Antibody changes against a helix-turn-helix transcriptional regulator

The target is a helix-turn-helix transcriptional regulator from Actinomycetes, or possibly one domain of it: MTDQTREPAPRERRLPPRAAPNAGLPDWPHGTSDDPAAEKVRRLAVRLAEVMAERGLSARAAAKLAGIGIGTVQVIQHGDRWPDTRAVARLEVALDTALWPGHPPTD

The starting antibody Fv, numbered sequentially along each chain, is: VH: QVQLKESGPGLVAPSQSLSITCTVSGFSLTKLVIHWVRQPPGKGLEWLGMMGPYEGTKYNSALKSRLSISKDNSKSQVFLKMNSLQTDDTAMYYCASPSPENKTAMHYWGQGTSVTVSS VL: DIVMTQSPSSLAMSVGQKVTMNCKSSQSVWNKYNNQYVLAWYQQKPGQSPKLLIYFASTRESGVPDRFIGSGSGTDFTLTISSVEAEDLADYFCQQSAEPPLTFGGGTKVEIK

This is the structural model for those sequences.
Amino acid sequence: MTDQTREPAPRERRLPPRAAPNAGLPDWPHGTSDDPAAEKVRRLAVRLAEVMAERGLSARAAAKLAGIGIGTVQVIQHGDRWPDTRAVARLEVALDTALWPGHPPTD
Amino acid sequence: QVQLKESGPGLVAPSQSLSITCTVSGFSLTKLVIHWVRQPPGKGLEWLGMMGPYEGTKYNSALKSRLSISKDNSKSQVFLKMNSLQTDDTAMYYCASPSPENKTAMHYWGQGTSVTVSS
Amino acid sequence: DIVMTQSPSSLAMSVGQKVTMNCKSSQSVWNKYNNQYVLAWYQQKPGQSPKLLIYFASTRESGVPDRFIGSGSGTDFTLTISSVEAEDLADYFCQQSAEPPLTFGGGTKVEIK
């Protein structure tokens, strides 16, 4: 990160363009990501997991309610890829609750 | 097999704070929901709140101004703090958890810890 | 809050008799996300912690004897002990998990005469 020719944002280190949200965070979604965008996805994953636990929903059941594929839900759960905004919106509508974190962070 | 055990102060003076610890063994606390429930002597059960696997909390709205639930995953402990105790807070305090398979009903219960609020 | 009302508050039965107790919720305890009535029954023997008997209104927890039968729908639920045994001396509580705060009924005390 400390290359003399370019400096990223002062507070945080950005992930390479092709890195998954879980890069650099081996116990996803626990912990905190240094990349601000990945941190938003991590908070999404935590919130989704909590809502699913409260309501007794498996990944398959949540996907069915939202009209999306189970792999789309698992992307969020595992952080293997960047989630699609339409998938997040469909989950929020189907579960009737916010999942995407606000900005600035409230904690 | 999930096991839960509460430990607390026993006797507390009015207006003071209560701190109770729920120690979890036999399963990872990072995968459990832990509920707090109390039971005044000879009376029914009252839900106080819960701690989710990813540190999300919910509180009984009637008590939320006085309650705080936190946890330490590395110690496998969940903590209940209640402020401004009064004599009607005297109760048996339990932690309880759903099984991983049945996430909506409380399969595992601690033995409870008795708390008496008395001057 | 969902108010859970149990009746009767107490009863006494001889071994072998059928025990029936009721639990009424002030509103539906249907969970539209898992298609279940999220209603549980607990047994609490004197000096002990609660023990789960029934969840989803009618599903018996593993290891619970067949004599414990949960039934009902909507807002009206019943726990039946088909042939009560001496070891069934306890308080029995219903509980909803449909919405916070989670709430319990006031209990039915079952005594064996």
């Amino acid at each position: 990160m400390t290359d003399q020719t370019r400096e990223p944002a002062p507070r945080e280190r950005r992930l390479p363009p092709r890195a998954a949200p879980n890069a650099g965070l081996p116990d996803w979604p626990h912990g905190t990501s240094d990349d601000p965008a990945a941190e938003k996805v991590r908070r999404l994953a935590v919130r989704l997991a909590e809502v699913m636990a409260e309501r007794g929903l498996s990944a398959r059941a949540a996907a069915k309610l939202a009209g999306i594929g189970i792999g789309t839900v698992q992307v969020i759960q595992h952080g293997d890829r960047w989630p699609d905004t339409r998938a997040v919106a469909r989950l929020e509508v189907a579960l009737d609750t916010a999942l995407w974190p606000g900005h600035p962070p409230t904690d | 097999q999930v096991q839960l055990k509460e430990s607390g102060p026993g006797l507390v003076a009015p207006s003071q704070s209560l701190s109770i610890t729920c120690t979890v063994s036999g399963f990872s606390l990072t995968k459990l929901v832990i509920h707090w429930v109390r039971q005044p002597p000879g009376k029914g059960l009252e839900w106080l709140g819960m701690m989710g696997p990813y540190e999300g909390t919910k509180y009984n709205s009637a008590l939320k101004s006085r309650l705080s639930i936190s946890k330490d995953n590395s110690k496998s402990q969940v903590f209940l703090k209640m402020n401004s105790l009064q004599t009607d807070d005297t109760a048996m305090y339990y932690c309880a958890s759903p099984s991983p398979e049945n996430k909506t009903a409380m399969h595992y219960w601690g033995q409870g810890t008795s708390v008496t609020v008395s001057s | 809050d969902i108010v859970m009302t149990q009746s009767p508050s107490s009863l006494a039965m001889s071994v072998g008799q059928k025990v029936t107790m009721n639990c009424k919720s002030s509103q539906s305890v249907w969970n539209k996300y898992n298609n279940q009535y999220v209603l549980a029954w607990y047994q609490q023997k004197p000096g002990q912690s609660p023990k789960l008997l029934i969840y989803f209104a009618s599903t018996r927890e593993s290891g619970v004897p067949d004599r414990f039968i949960g039934s009902g729908s909507g807002t009206d639920f019943t726990l039946t002990i088909s042939s009560v045994e001496a070891e069934d001396l306890a308080d029995y509580f219903c509980q909803q998990s449909a919405e916070p705060p989670l709430t319990f009924g006031g209990g039915t005390k079952v005594e064996i005469k």

Every structure and every effect on binding described here is predicted by computation, not measured.

1. Problem: Heavy Lys58, in CDR-H2, forms a salt bridge with target Glu54. What does heavy K58N do to the starting design? Solution: It is predicted to weaken binding. The candidate cannot be placed reliably on the target, probably because short, neutral asparagine cannot replace the charge pairing.

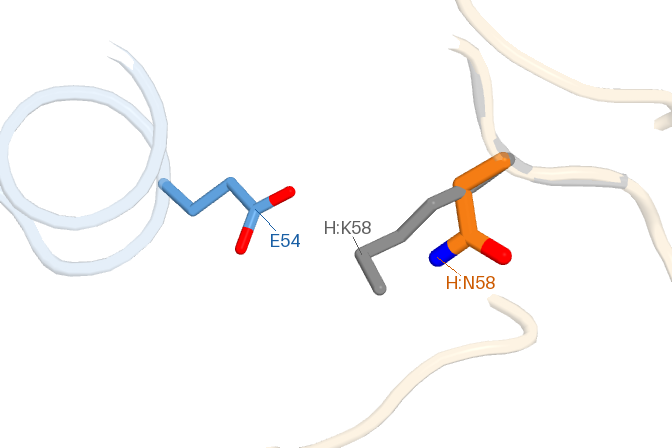
Heavy K58N, overlaid on the earlier pose near target Glu54, with the old side chain gray, the new one orange and target residues blue. In every panel, a dashed line is a polar contact in that particular model; the text goes by what most predictions agree on, which may be fewer bonds.

2. Problem: Heavy Tyr54, in CDR-H2, lies against target Pro29, His30, Val46, Ala49 and Glu50. Light Asn34, in CDR-L1, hydrogen-bonds to the backbone of target Arg55. How does heavy Y54R + light N34R fare? Solution: Predicted affinity falls, and the binding position becomes uncertain. Arginine may suit neither the largely nonpolar patch nor the neighborhood of another arginine, but the two effects cannot be separated.

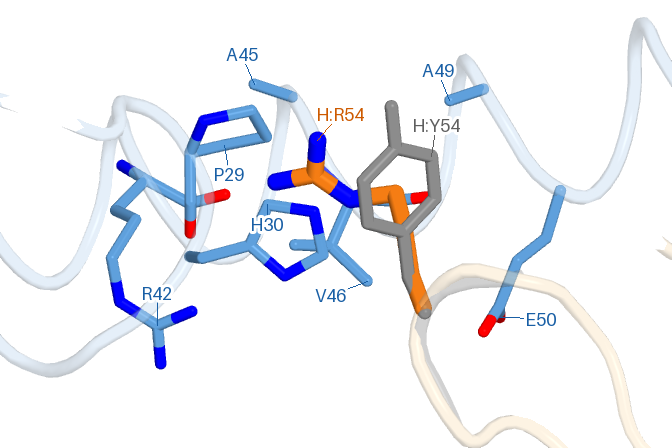
Heavy Y54R, overlaid on the earlier pose near target Pro29, His30, Val46, Ala49 and Glu50.

3. Problem: Heavy Pro53, in CDR-H2, only grazes target His30. What follows from heavy P53D? Solution: The candidate is inferior by the score and has no dependable pose. The added negative charge may be unwelcome near target Glu50 and Glu54.

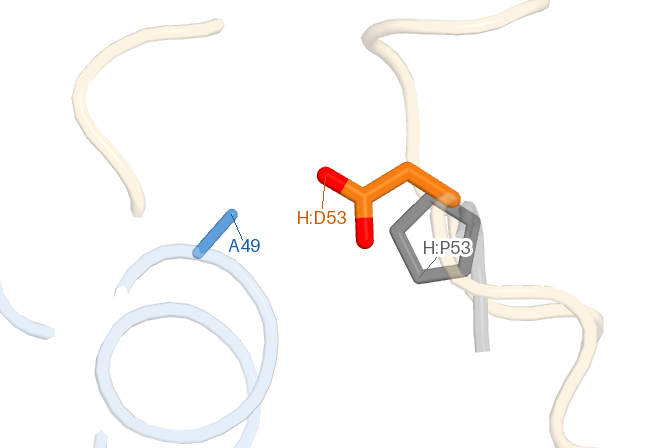
Heavy P53D beside target Ala49.

4. Problem: Heavy Gly52, in CDR-H2, makes no lasting target contact. What does heavy G52L do? Solution: It is predicted to strengthen binding and becomes the current lead. Leucine rests on target Glu50 and Glu54, probably filling space along their hydrocarbon stems. Heavy Met50 now reaches target Glu54, heavy Pro53 meets target Ala53, and heavy Glu55 gains a backbone hydrogen bond with target Glu50. Light Asn34 loses its bond to target Arg55.

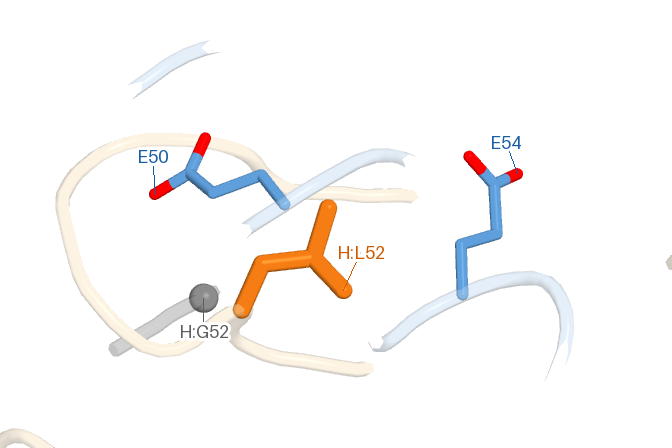
Heavy G52L with target Glu50 and Glu54.

5. Problem: Heavy Leu52 covers those two glutamates. Light Tyr33, in CDR-L1, hydrogen-bonds to target Arg55 and nestles against it and target Leu57, Leu65 and Leu95. How does heavy L52I + light Y33F compare with the current lead? Solution: Predicted affinity falls sharply, and no clear pose emerges. Either isoleucine's earlier branching or the missing tyrosine hydroxyl could be responsible.

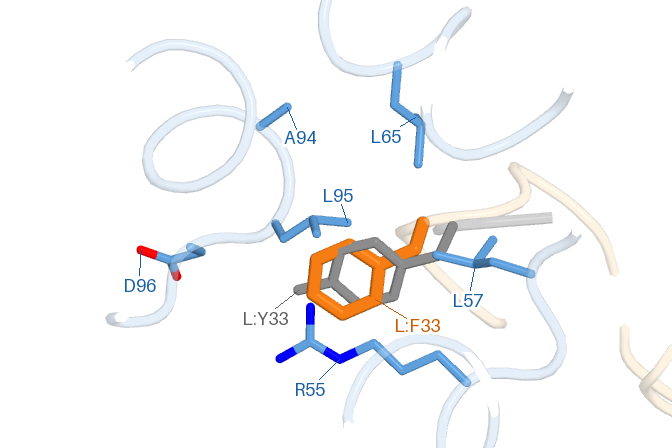
Light Y33F with target Arg55, Leu57, Leu65 and Leu95.

6. Problem: Heavy Lys58 pairs with target Glu54, while light Tyr33 sits among target Arg55 and the three leucines. What comes of heavy K58Y + light Y33E? Solution: The pair is predicted to impair binding severely, leaving the placement unresolved. Losing a salt bridge and putting a charge among leucines are both plausible causes.

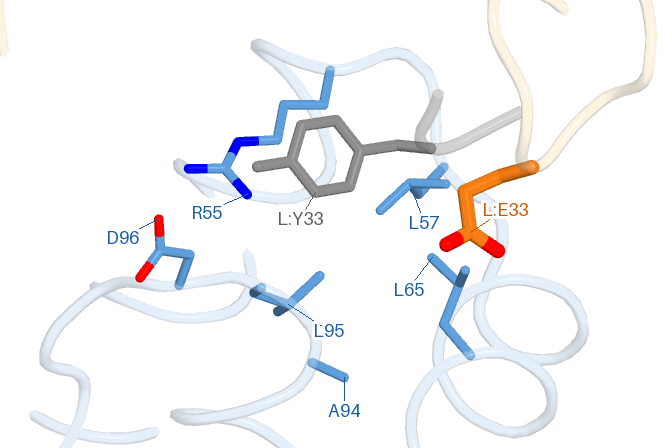
Light Y33E, overlaid on the earlier pose near target Arg55, Leu57, Leu65 and Leu95.

7. Problem: Heavy Thr30, in CDR-H1, touches His30 in a target loop. Does heavy T30W matter? Solution: Predicted affinity is about the same, so the change is not kept. Tryptophan touches the same histidine, and its larger surface finds no new partner.

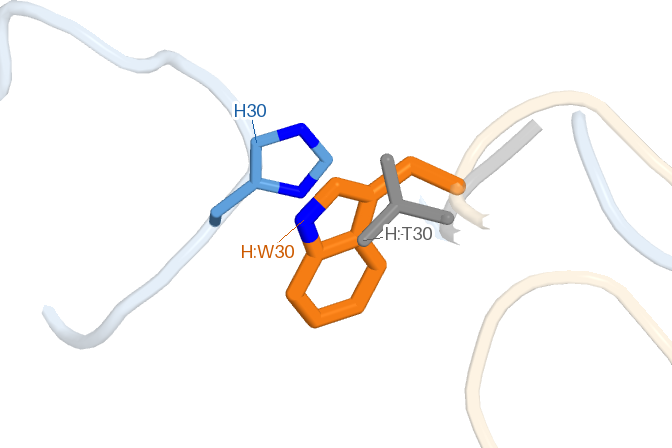
Heavy T30W beside target His30.

8. Problem: Heavy Leu52 rests on target Glu50 and Glu54. What is the effect of heavy L52Q? Solution: The candidate is far inferior by the score, with no trustworthy pose. Glutamine is similar in size but polar, which suggests that leucine's nonpolar shape matters even beside acidic residues.

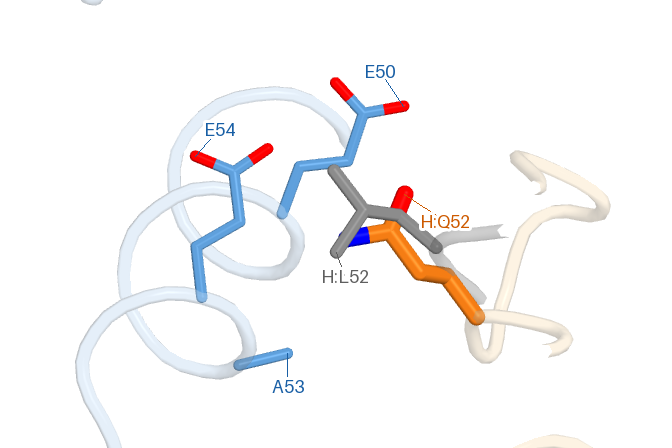
Heavy L52Q with target Glu50, Ala53 and Glu54.

9. Problem: Heavy Thr30 contacts target His30, and heavy Lys58 bridges to target Glu54. How does heavy T30W + K58R fare? Solution: Predicted affinity rises, and this becomes the current lead. Tryptophan stays on the histidine, and arginine keeps the salt bridge despite approaching the like-charged target Arg47. Since T30W alone made little difference, the gain probably involves K58R, whose broad charged tip may pair better with glutamate.

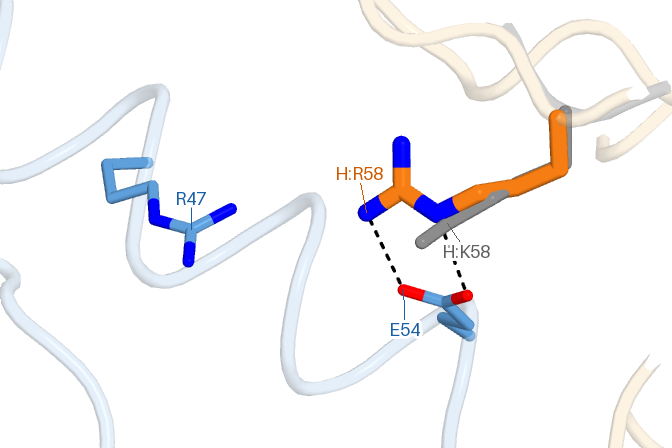
Heavy K58R with target Arg47 and Glu54.

10. Problem: Heavy Tyr54 covers target Pro29, His30, Val46, Ala49 and Glu50, and has a backbone hydrogen bond with the last. Light Lys32, in CDR-L1, just brushes target Leu65. What does heavy Y54F + light K32S do? Solution: It is predicted to weaken binding greatly, and the pose becomes unreliable. The contacts do not explain so large a drop.

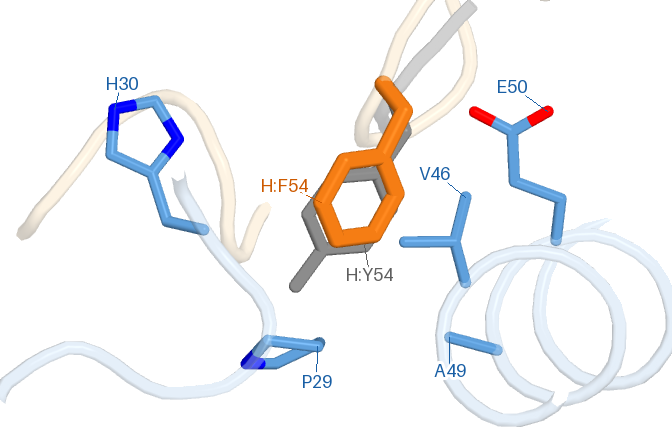
Heavy Y54F with target Pro29, His30, Val46, Ala49 and Glu50.

11. Problem: With heavy Tyr54 on that same patch, what does heavy Y54F do alone? Solution: Predicted binding is essentially unchanged, and the current lead stays. Phenylalanine preserves the contacts, so the hydroxyl seems dispensable. Light Asn34 replaces light Asn31 in bonding to the backbone of target Arg55. This implicates light K32S, alone or in combination, in the previous drop.

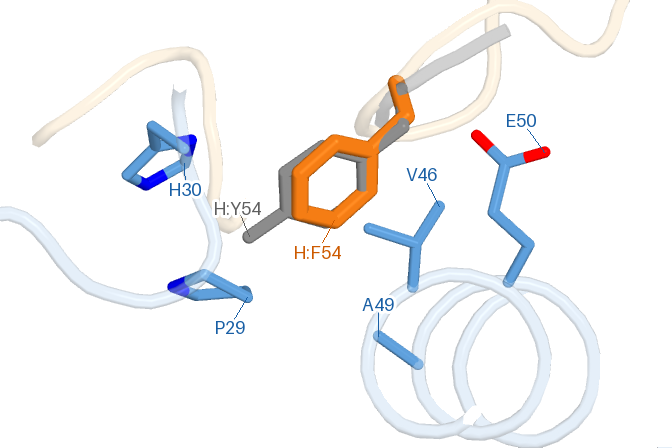
Heavy Y54F alone, with target Pro29, His30, Val46, Ala49 and Glu50.

12. Problem: Heavy Pro53 leans on target Ala53. What follows from heavy P53Q? Solution: The candidate is superior by the score and becomes the current lead. Glutamine hydrogen-bonds to the backbone of target Ala49, plausibly helped by a neutral donor group that proline and aspartate lack. Heavy Trp30 reaches target Asp27, heavy framework Asn73 meets target His30, and light Asn34 bonds to the backbone of target Gly56. Meanwhile heavy Val33, Leu52 and Tyr54 lose touch with target Ala53, Glu54 and Ala49, respectively.

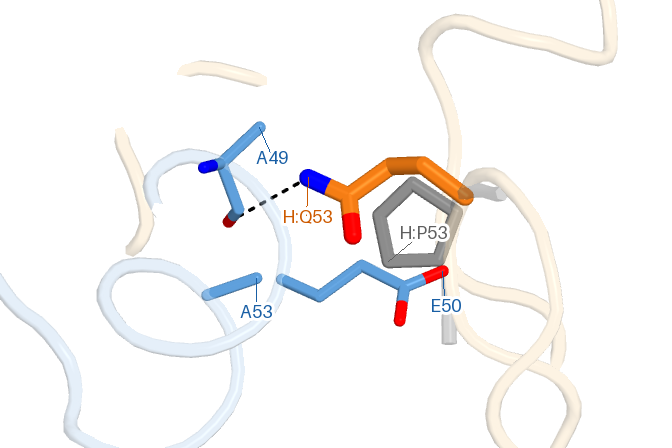
Heavy P53Q with target Ala49, Glu50 and Ala53.

13. Problem: Heavy Leu52 touches target Glu50. Heavy Asn102, in CDR-H3, lies on target Gly56 and hydrogen-bonds to the backbone of target Leu57. How does heavy L52Y + N102F fare? Solution: Predicted affinity drops steeply. Tyrosine covers target Glu50 and Glu54, and phenylalanine meets target Ala53, Gly56 and Leu57. However, the asparagine's hydrogen bond is gone and heavy Met50 leaves target Glu54. Those losses may outweigh the added surface, though neither change is tested alone.

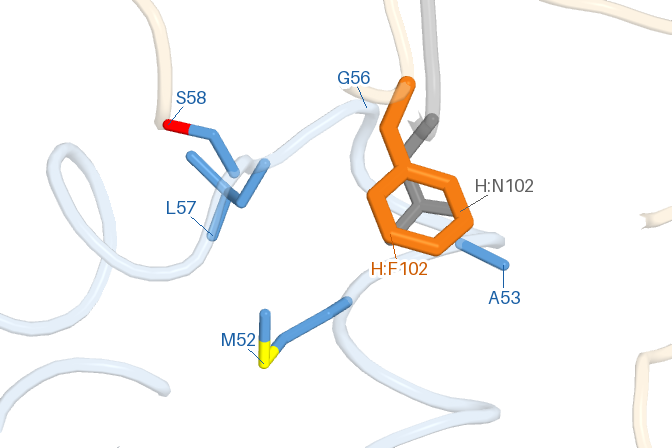
Heavy N102F with target Ala53, Gly56 and Leu57.

14. Problem: Heavy Leu52 contacts target Glu50, and heavy Arg58 pairs with target Glu54. What does heavy L52R + R58H do? Solution: It is predicted to impair binding. Heavy Arg52 lies along both glutamates and takes over the salt bridge, while the histidine makes no stable contact. Heavy Gln53 gains contact with target Glu50, but heavy Gly56 loses its backbone bond there and heavy Met50 leaves target Glu54. Moving the charge apparently fails to make up for what is lost.

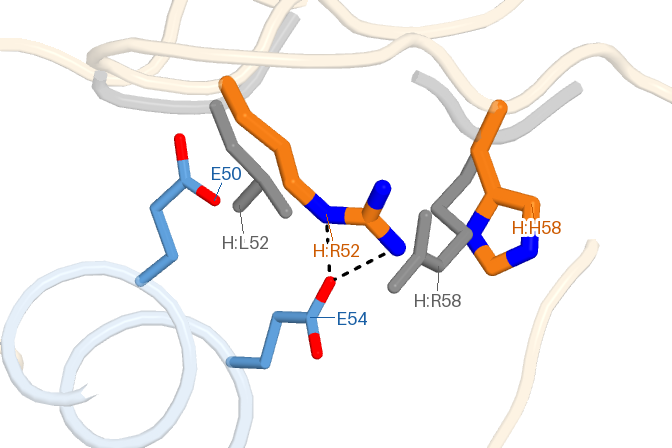
Heavy L52R + R58H with target Glu50 and Glu54.

15. Problem: Heavy Leu52 and Tyr54 both touch target Glu50, with the tyrosine also making a backbone hydrogen bond to it and contacting target Val46. What comes of heavy L52P + Y54I? Solution: The candidate is much inferior by the score and cannot be positioned with confidence. Proline may distort CDR-H2, and isoleucine may be a poor substitute for a flat ring.

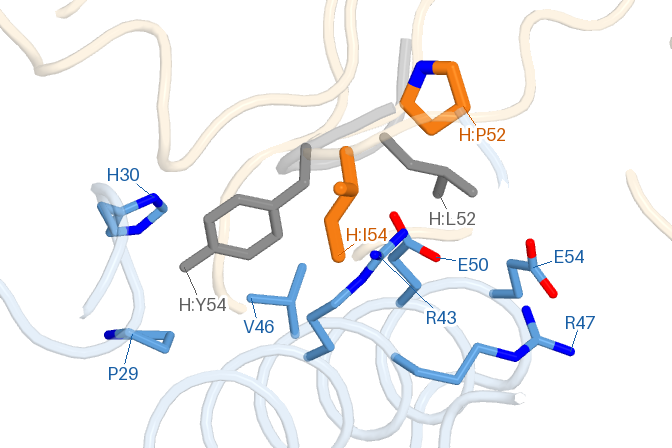
Heavy L52P + Y54I with target Pro29, His30, Val46, Glu50 and Glu54.

16. Problem: Heavy Asn102 contacts target Gly56 and the backbone of target Leu57. Light Tyr33 rests on target Arg55, Leu57, Leu65 and Leu95. How does heavy N102S + light Y33R compare? Solution: A large loss of affinity is predicted, with no settled pose. Serine may be too short for the hydrogen bond, and the new arginine may be repelled by target Arg55.

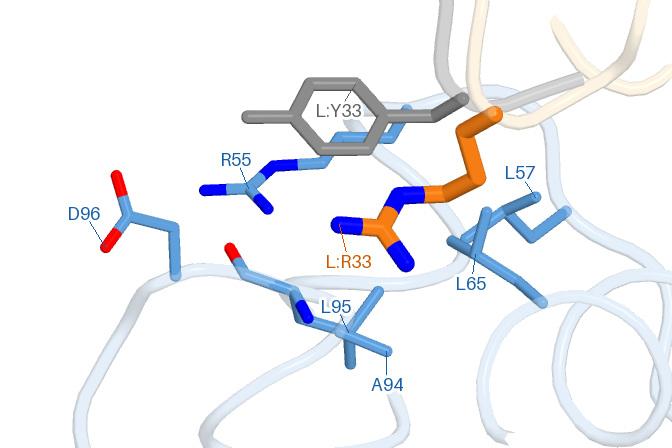
Light Y33R, overlaid on the earlier pose near target Arg55, Leu57, Leu65 and Leu95.

17. Problem: Heavy Tyr54 touches target Val46 and Glu50, and both it and heavy Gly56, also in CDR-H2, make backbone hydrogen bonds with that glutamate. What does heavy Y54F + G56T do? Solution: The pair is predicted to improve binding and becomes the current lead. Both backbone bonds remain, threonine adds a hydrogen bond to target Glu50, and the ring again reaches target Pro29, His30 and Ala49. Heavy Trp30 gains target Pro29, heavy Leu52 regains target Glu54, and light Tyr33 bonds to target Arg55 again. Y54F was neutral in an earlier lead, which points toward threonine, but G56T is not tested alone.

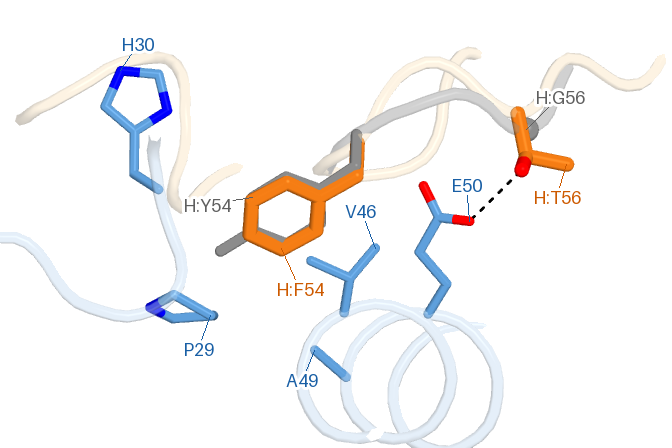
Heavy Y54F + G56T with target Pro29, His30, Val46, Ala49 and Glu50.

The best design carries heavy T30W + G52L + P53Q + Y54F + G56T + K58R and the original light chain. It is far superior to the start by the score, and its interface is predicted with confidence.

Its sequence is: VH: QVQLKESGPGLVAPSQSLSITCTVSGFSLWKLVIHWVRQPPGKGLEWLGMMLQFETTRYNSALKSRLSISKDNSKSQVFLKMNSLQTDDTAMYYCASPSPENKTAMHYWGQGTSVTVSS VL: DIVMTQSPSSLAMSVGQKVTMNCKSSQSVWNKYNNQYVLAWYQQKPGQSPKLLIYFASTRESGVPDRFIGSGSGTDFTLTISSVEAEDLADYFCQQSAEPPLTFGGGTKVEIK

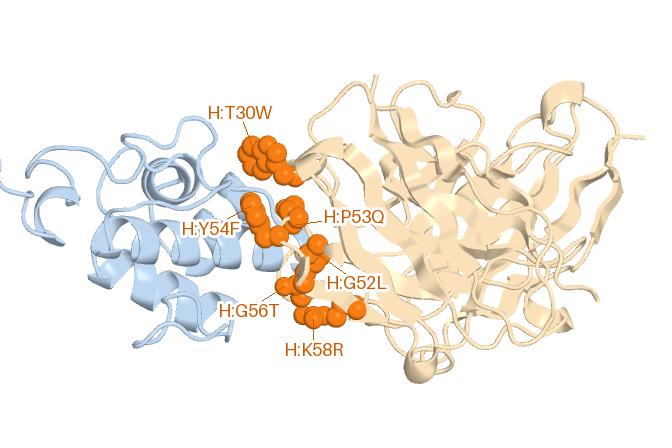
The final complex, with the target pale blue, the binder pale orange and side chains that differ from the start as orange spheres.

The predictions favor a binder whose CDR-H2 grips the target helix from Val46 to Glu54. They favor nonpolar leucine at heavy 52 against the glutamates, neutral glutamine at heavy 53 to bond with the helix backbone, and an aromatic ring at heavy 54. Heavy 56 appears to suit a small hydrogen-bond donor such as threonine, and heavy 58 a long positive side chain, preferably arginine. At the edges, heavy Trp30 covers the target loop around His30, while light Tyr33 sits against target Arg55 and the neighboring leucines.

The predictions argue against aspartate at heavy 53, glutamine at heavy 52 and losing the charge at heavy 58. Replacing light Lys32, light Tyr33 or heavy Asn102, or the ring at heavy 54 with a nonaromatic side chain, also looks risky, although that evidence comes only from paired changes.